# Side-chain changes in a minibinder against a noctuid chitin-binding protein

The starting design is a 66-residue minibinder that lays its second and third helices across the strands of a chitin-binding type-2 domain-containing protein from Noctuidae.

Target sequence: MDTNKCLCVVFIFFGLCHGVSEASDCTARGRFPNDGAGDCRGYTICLMGGLTNFTQYKLNCPEGFVYSHLEYQCTNATNYQCYPTFNCTSVGNFAVPGSTDCSAFVACPEGLSGINTARKVSCPLDTLFNATAGACQNSTEFSCTPKVQLDVLELHDKTNSAAKISPHFLCSVLLLLPVYYK

Starting design: NYEYFRKIFRRIQKALKKMERNPKGVSSQEIEELDDDFYTYMRAFPDDPQAKRLHKRFKAAVKKLA

This is the structural model for those sequences.
């Protein structure tokens, strides 16, 4: 039976002193975010202890790096940033507060000791974050609504039955334009 | 068979020496790969005293990184 901690009890009467055995929250091998300082550098690695148990090691990424829960390694890439000002209340991926372009998301990852510090993650090129799906999706299959709004007036050009205006009219002139709106 | 496990054991020895010589150059992936090799070998040969000694060195090396 393992205890989470072994304390060295120094009583002359007992004369027993146990070495500290690090308690392990590991149930499998793996790597997990373990930020404690607000810089997302901390991570835990779970390795074989014996053949039937695991030992937990708390490590830190080098200065200038953060632990990526998506790549399971330290990264200095600008598309993955520590985002400690976001308050994670549940595990998952969420819209970036105040963002209207869906180019990134907030990840609230799970570590061994519960929800870990948020990260801001850029979507891959040509993808946009779909908050309903909790994932980045190909921008040809998902539109970031409602913000991408062109005021097309019929903008188009309005023009099917519209005035027959020459294409080079895109210049400033007049006979047509934005009159339509706004 | 013996050839398969001999290759794993040699890989363990080489990787552990590399880790001990240059601890800050070792990635988390390399640590996990070495841990996998230990698991594979020691599961097949749980009483091999040389593997047990190497495994103690490995755990000490990881602890120094903590």
């Amino acid at each position: 039976m393992d205890t989470n901690k072994c304390l060295c009890v120094v009583f002359i009467f007992f004369g027993l002193c146990h070495g500290v055995s690090e308690a392990s929250d590991c149930t499998a091998r793996g790597r997990f975010p373990n930020d404690g300082a607000g810089d997302c550098r901390g991570y835990t690695i779970c390795l074989m202890g014996g053949l039937t148990n695991f030992t937990q090691y708390k490590l830190n990424c080098p200065e200038g790096f953060v632990y990526s829960h998506l790549e399971y390694q330290c990264t200095n890439a600008t598309n993955y940033q520590c985002y400690p000002t976001f308050n994670c209340t549940s595990v998952g991926n969420f819209a970036v507060p105040g963002s209207t372009d869906c180019s990134a998301f907030v990840a609230c990852p799970e570590g061994l000791s519960g929800i870990n510090t948020a990260r801001k993650v850029s979507c891959p090129l040509d993808t946009l974050f779909n908050a309903t799906a909790g994932a980045c999706q190909n921008s040809t299959e998902f539109s970031c609504t409602p913000k991408v709004q062109l005021d097309v007036l019929e903008l188009h050009d309005k023009t099917n039955s519209a005035a027959k205006i020459s294409p080079h009219f895109l210049c400033s002139v007049l006979l047509l334009l934005p009159v339509y709106y706004k | 068979n013996y050839e398969y496990f001999r290759k794993i054991f040699r890989r363990i020895q080489k990787a552990l020496k590399k880790m001990e010589r240059n601890p800050k150059g070792v990635s988390s992936q390399e640590i996990e790969e070495l841990d996998d090799d230990f698991y594979t070998y020691m599961r097949a040969f749980p009483d091999d005293p040389q593997a047990k000694r190497l495994h103690k060195r490995f755990k000490a090396a990881v602890k120094k990184l903590a």

Binder E32 and the pair D35 and D36 form salt bridges with target R31 and R29, respectively. Binder I31, Y39, H55, F58 and V62 cover a largely nonpolar patch made of target I45, L47, M48 and Y57.

All structures and outcomes here come from a predictive model, not from measurement, and real binding may differ. Each trial changes the current lead, initially the starting design, and is compared with it. Residues belong to the binder unless marked as the target's.

1. E32W/V62D is predicted to weaken binding greatly. The variant has no reliable placement, so the cause must be inferred: tryptophan cannot keep the salt bridge to target R31, and aspartate brings charge to where valine lay against target L47 and Y57.

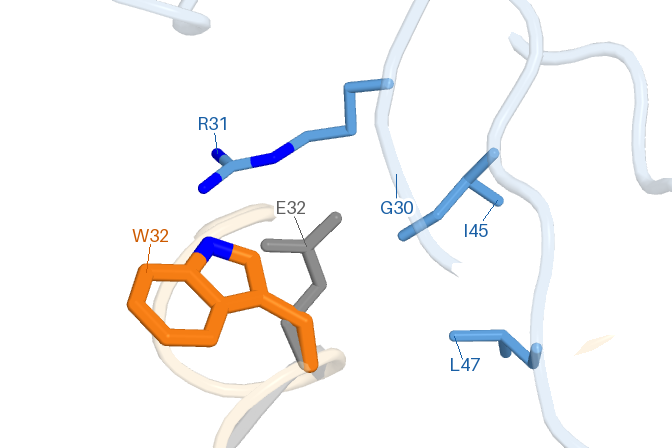
E32W is overlaid on the earlier pose near target R31 and I45, with the old side chain gray, the new one orange and target residues blue. Throughout, dashed lines are the polar contacts of just the one model drawn; the text counts only contacts that most of the models share.

2. I31M/D35W is strongly disfavored by the calculation, which settles on no dependable arrangement. In the lead, I31 rests on target I45 and L47, while D35 pairs with target R29 and hydrogen-bonds to the target M48 backbone. Tryptophan probably cannot fill that double role.

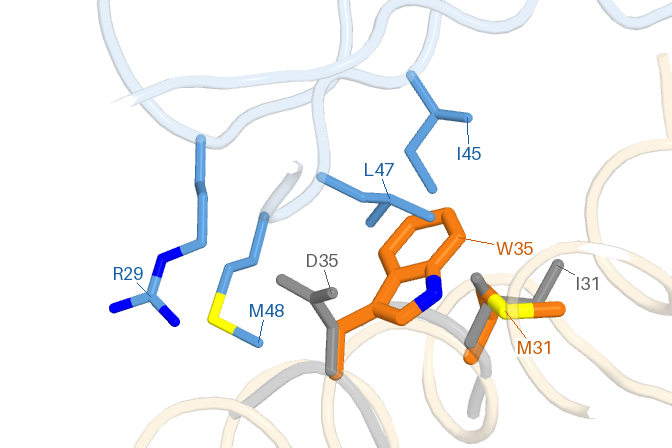
I31M/D35W is overlaid on the earlier pose beside target R29, I45, L47 and M48.

3. D35E/V62L is predicted to be severely damaging, and the binder's position becomes uncertain. Both changes preserve chemical character while adding one carbon, which suggests that at least one site is sensitive to size or shape.

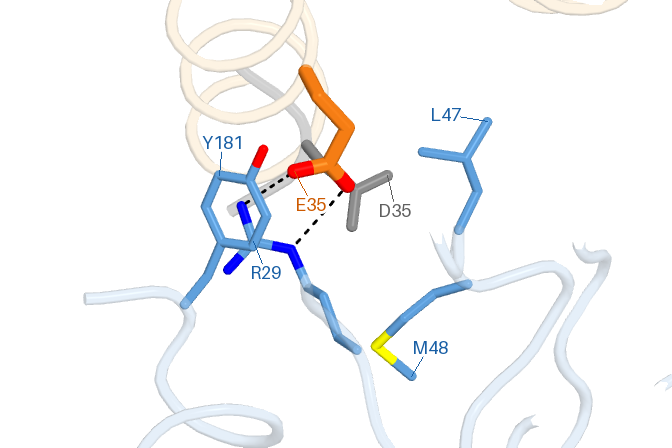
D35E is shown with target R29, L47 and M48.

4. K59V/K63I is predicted to be deleterious. Valine loses the hydrogen bond from K59 to the target G49 backbone, and I63 gives up a faint contact with target Y57. Contacts also shift at S28, I31 and H55, so the lost bond is only one possible cause.

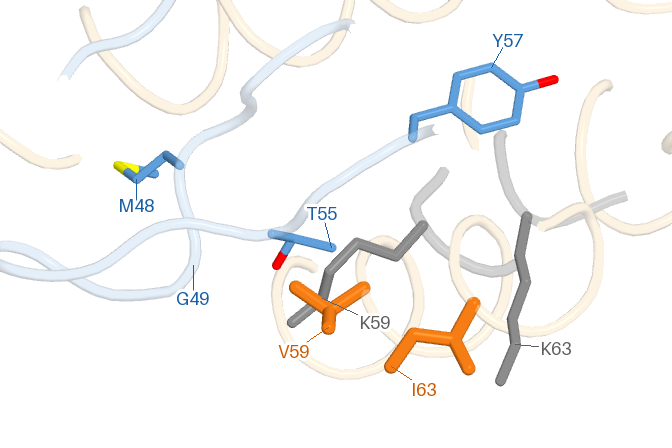
K59V/K63I is shown with target M48, G49, T55 and Y57.

5. I31Y/V62A is far inferior by the score and yields no trustworthy complex. Both original residues touch target L47. Tyrosine may crowd one side of this patch while alanine leaves the other underfilled.

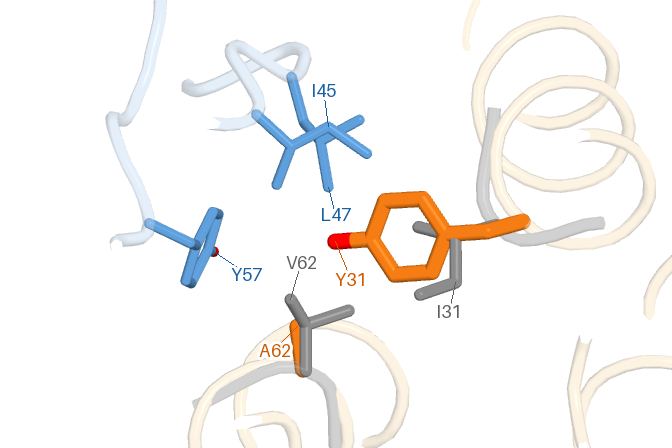
I31Y/V62A is overlaid on the earlier pose beside target I45, L47 and Y57.

6. D35E/A66E is predicted to be highly deleterious, with the docking left unresolved. A66 only grazes target K58 and L59, whereas D35 is central. Suspicion falls on D35E, shared with trial 3, although neither trial isolates it.

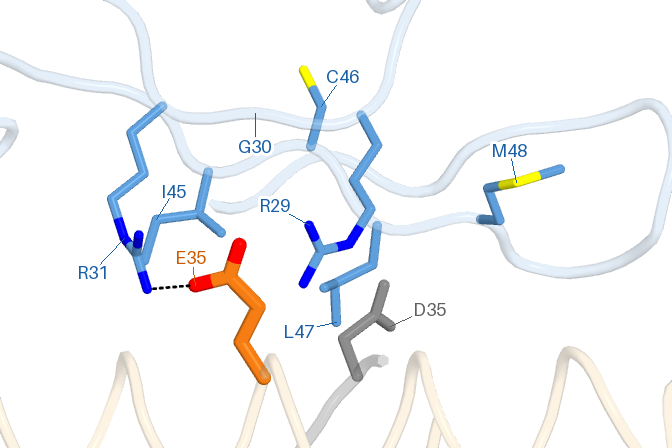
D35E is shown among target R29, R31, I45, L47 and M48.

7. K59Q/A66Q is predicted to strengthen binding. Q59 keeps the hydrogen bond to the target G49 backbone. Q66 reaches farther than alanine, lying against target Y57 and bonding to the target K58 backbone, which plausibly explains the gain. This variant becomes the current lead.

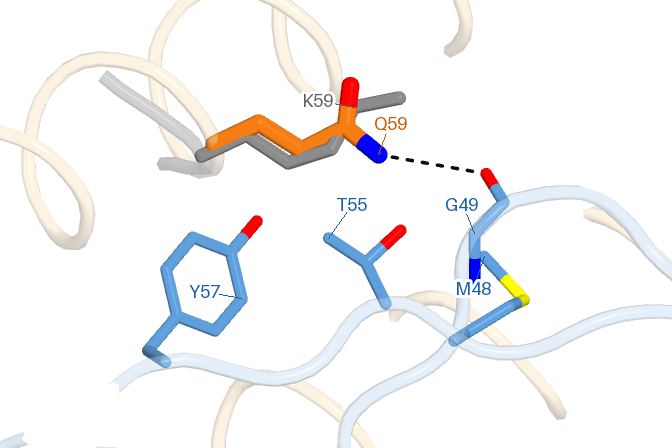
K59Q is shown with target M48, G49, T55 and Y57.

8. I31V/M42W is heavily disfavored by the calculation. W42 retains methionine's contact with target M48 and adds target G50 and L51, but the shorter V31 hardly reaches target I45 and L47. S28, Q29 and E32 also lose contacts, suggesting that this end of the helix loosens.

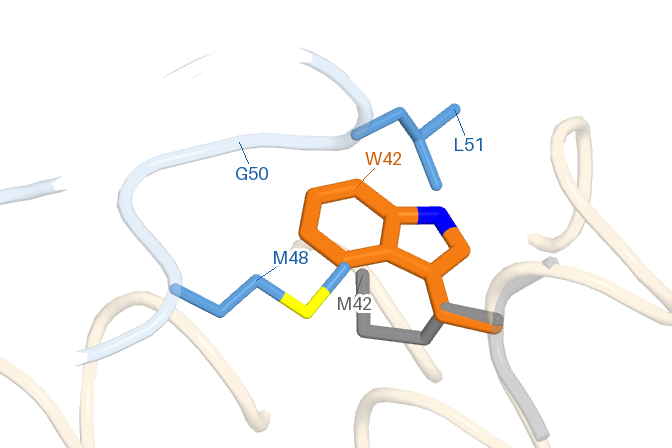
M42W is shown with target M48, G50 and L51.

9. R43W/Q66Y is predicted to weaken binding. W43 presses more closely on target L51, and Y66 covers target I45, Y57 and L59. However, the hydrogen bond to target K58 disappears, as do contacts from S28 and Q29. The added aromatic surface apparently fails to compensate.

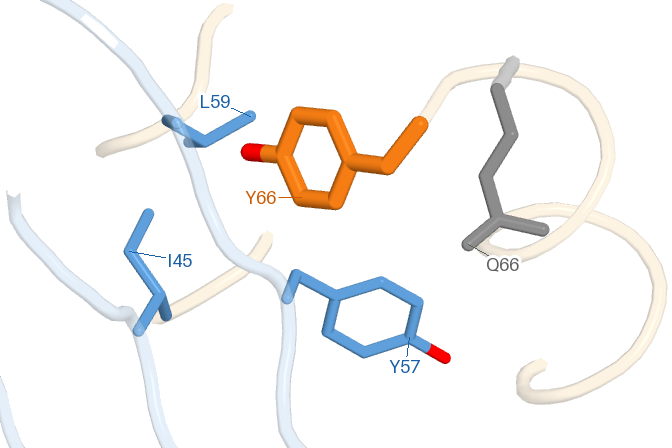
Q66Y is shown with target I45, Y57 and L59, the old binder overlaid on the new pose.

10. S28D/V62P is inferior by the score. D28 loses serine's hydrogen bond to target Y43, P62 makes no lasting contact, and I31 loses its packing on target I45 and L47. Proline lacks a backbone amide hydrogen and may also distort the third helix.

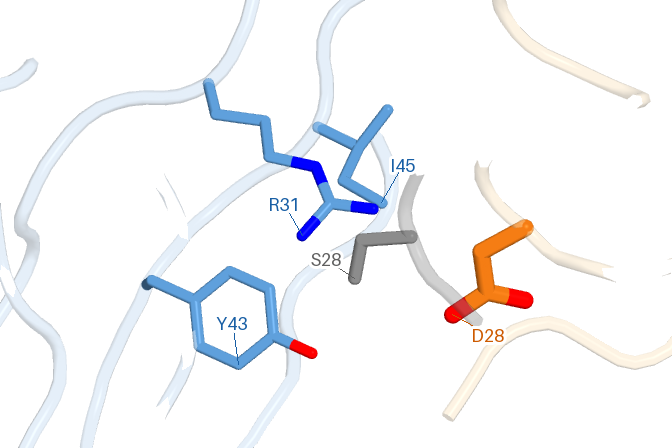
S28D is shown with target R31, Y43 and I45.

11. D35T/Q59D is predicted to be very damaging, and no convincing binding mode emerges. Threonine lacks the charge to pair with target R29, and an aspartate side chain cannot donate a hydrogen bond to target G49. Either loss could contribute.

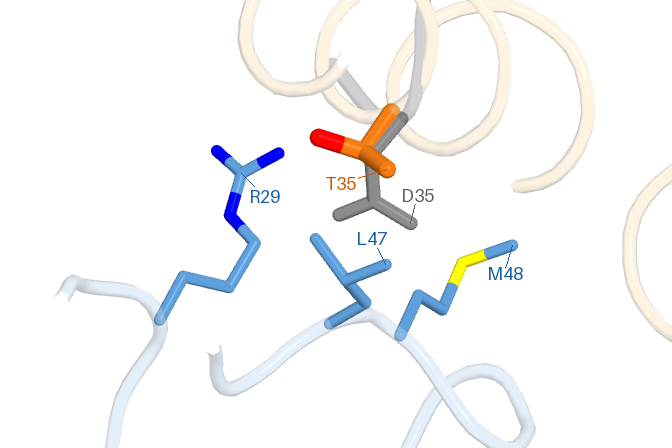
D35T is overlaid on the earlier pose beside target R29, L47 and M48.

12. D35F/V62W is predicted to weaken binding sharply, again leaving the placement in doubt. Bulky rings replace two compact residues flanking target L47, probably crowding it while removing the polar bonds of D35.

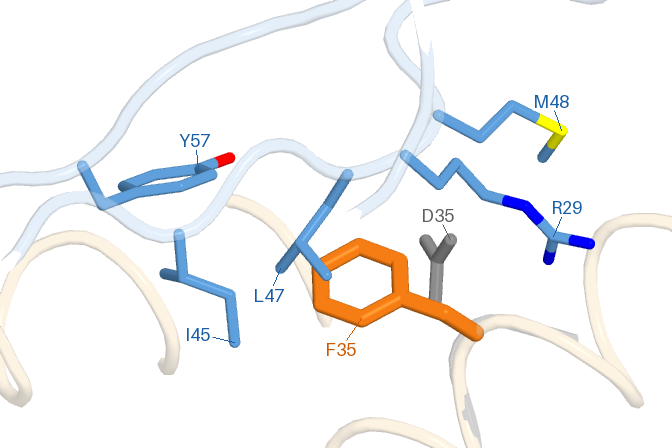
D35F is overlaid on the earlier pose beside target R29, L47, M48 and Y57.

13. Q29L/D36N is predicted to be neutral. L29 gives up a hydrogen bond to target R31, and N36 replaces the salt bridge to target R29 with a hydrogen bond. Neither original interaction seems essential, and the current lead is retained.

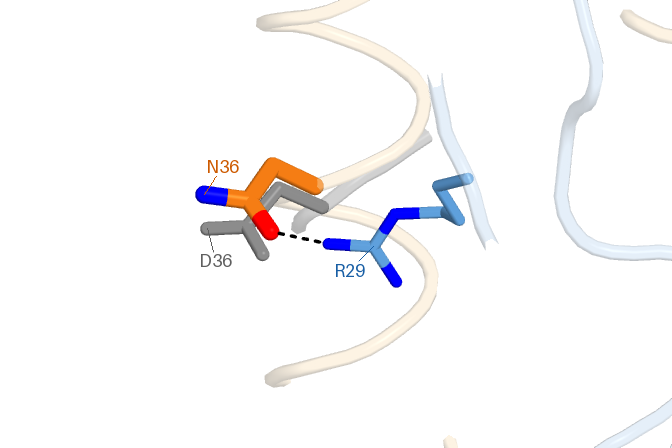
D36N is shown with target R29.

14. D36G/F38L is predicted to be tolerated, without displacing the lead. Glycine drops the salt bridge to target R29, although E32 now touches that arginine and may compensate. L38, like the phenylalanine before it, only brushes target M48.

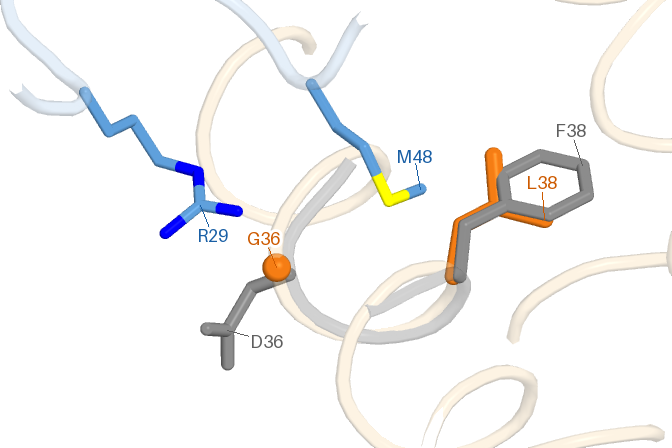
D36G/F38L is shown with target R29 and M48.

15. F38E/R43W is greatly inferior by the score. Position 38 loses a marginal contact with target M48, and position 43 still just skims target L51. These contacts do not explain the result, though a charge at 38 might disturb the binder's own core.

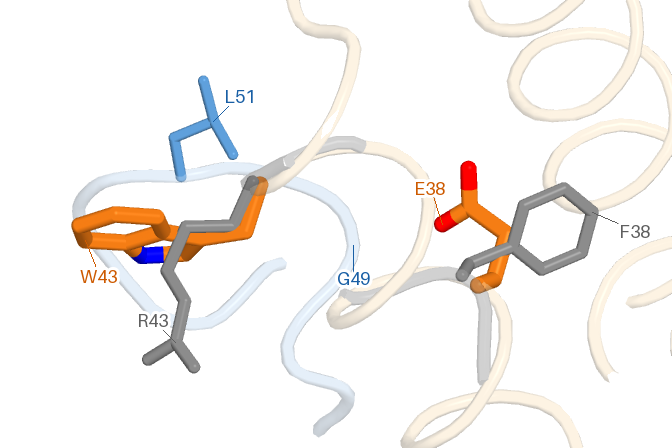
F38E/R43W is shown with target G49 and L51, the old binder overlaid on the new pose.

16. E32F/D36E is favored by the calculation. F32 spreads over target R29, G30, R31 and I45, and its backbone hydrogen-bonds to target R29. E36 still leans on that arginine, and S28 gains a bond to the target Y72 backbone. Both changed positions lose their salt bridges, and I31 and D35 shed some packing, so the new contacts appear to outweigh these costs. The variant becomes the current lead.

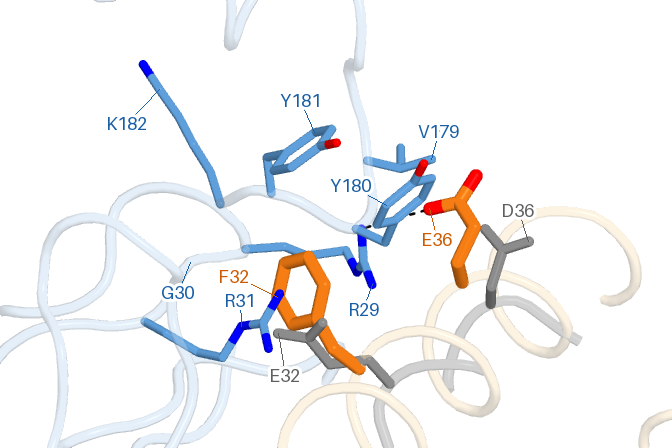
E32F/D36E is shown with target R29, G30, R31 and V179 through K182.

17. Y39F/K63Q is predicted to leave binding about the same and is not carried forward. F39 sits on target M48 as tyrosine did, suggesting that the hydroxyl is dispensable. Position 63 remains at the fringe of target Y57.

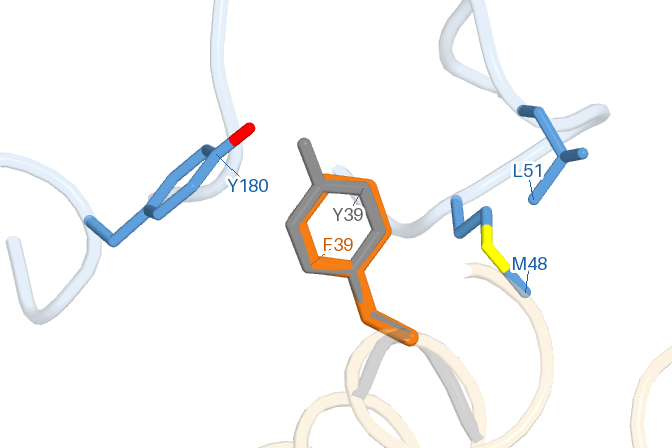
Y39F is shown with target M48, L51 and Y180.

18. R43M/K63R is predicted to be neutral. Glancing contacts become closer packing, M43 on target L51 and R63 on target Y57. Extra contact at these peripheral positions seems to add little, and the lead stands.

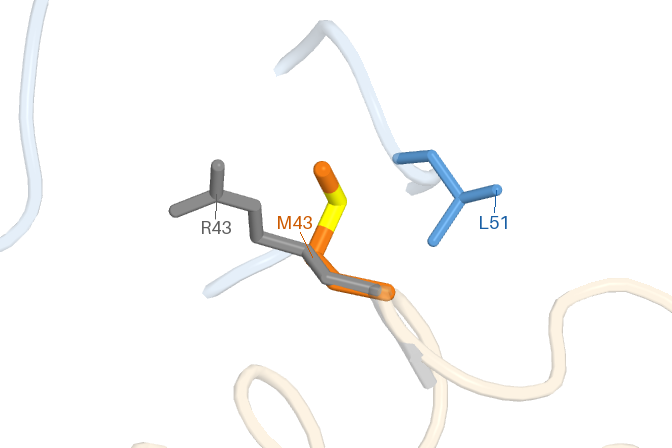
R43M is shown with target L51.

The best design overall comes from trial 16 and carries E32F/D36E/K59Q/A66Q. It is far superior to the start by the score, and its interface is predicted with confidence.

Final design: NYEYFRKIFRRIQKALKKMERNPKGVSSQEIFELDEDFYTYMRAFPDDPQAKRLHKRFQAAVKKLQ

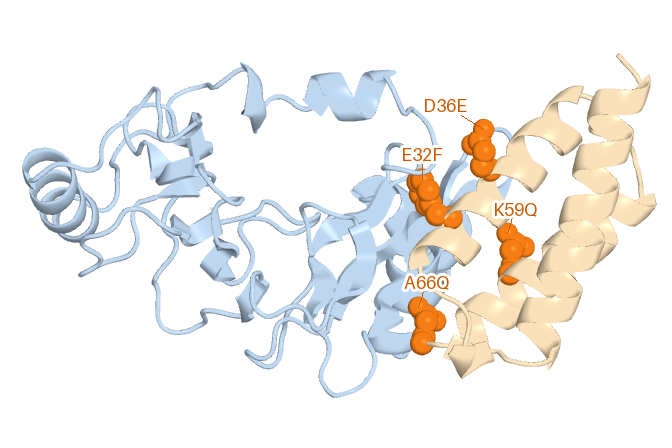
The final complex is shown with the target pale blue, the binder pale orange and the side chains of E32F/D36E/K59Q/A66Q as orange spheres.

Against this target, the predictions favor a closely fitted center: aspartate at 35 to link target R29 with the target M48 backbone, isoleucine at 31 against target I45, and valine at 62 against target L47 and Y57. Every variant altering one of these three is disfavored, although each carries a second change. F58, H55 and an aromatic ring at 39 complete the cover over target L47 and M48.

Around that center, the calculation favors phenylalanine at 32 together with glutamate at 36 along the target's arginines, and glutamines at 59 and 66 that bond to the target backbone. Serine at 28 supplies further hydrogen bonds, while positions 29, 36 and 63 accept some variety. The predictions argue against resizing the central residues, placing charge at 38 or 62, putting proline in the third helix, or adding large aromatics at the rim at the expense of existing contacts.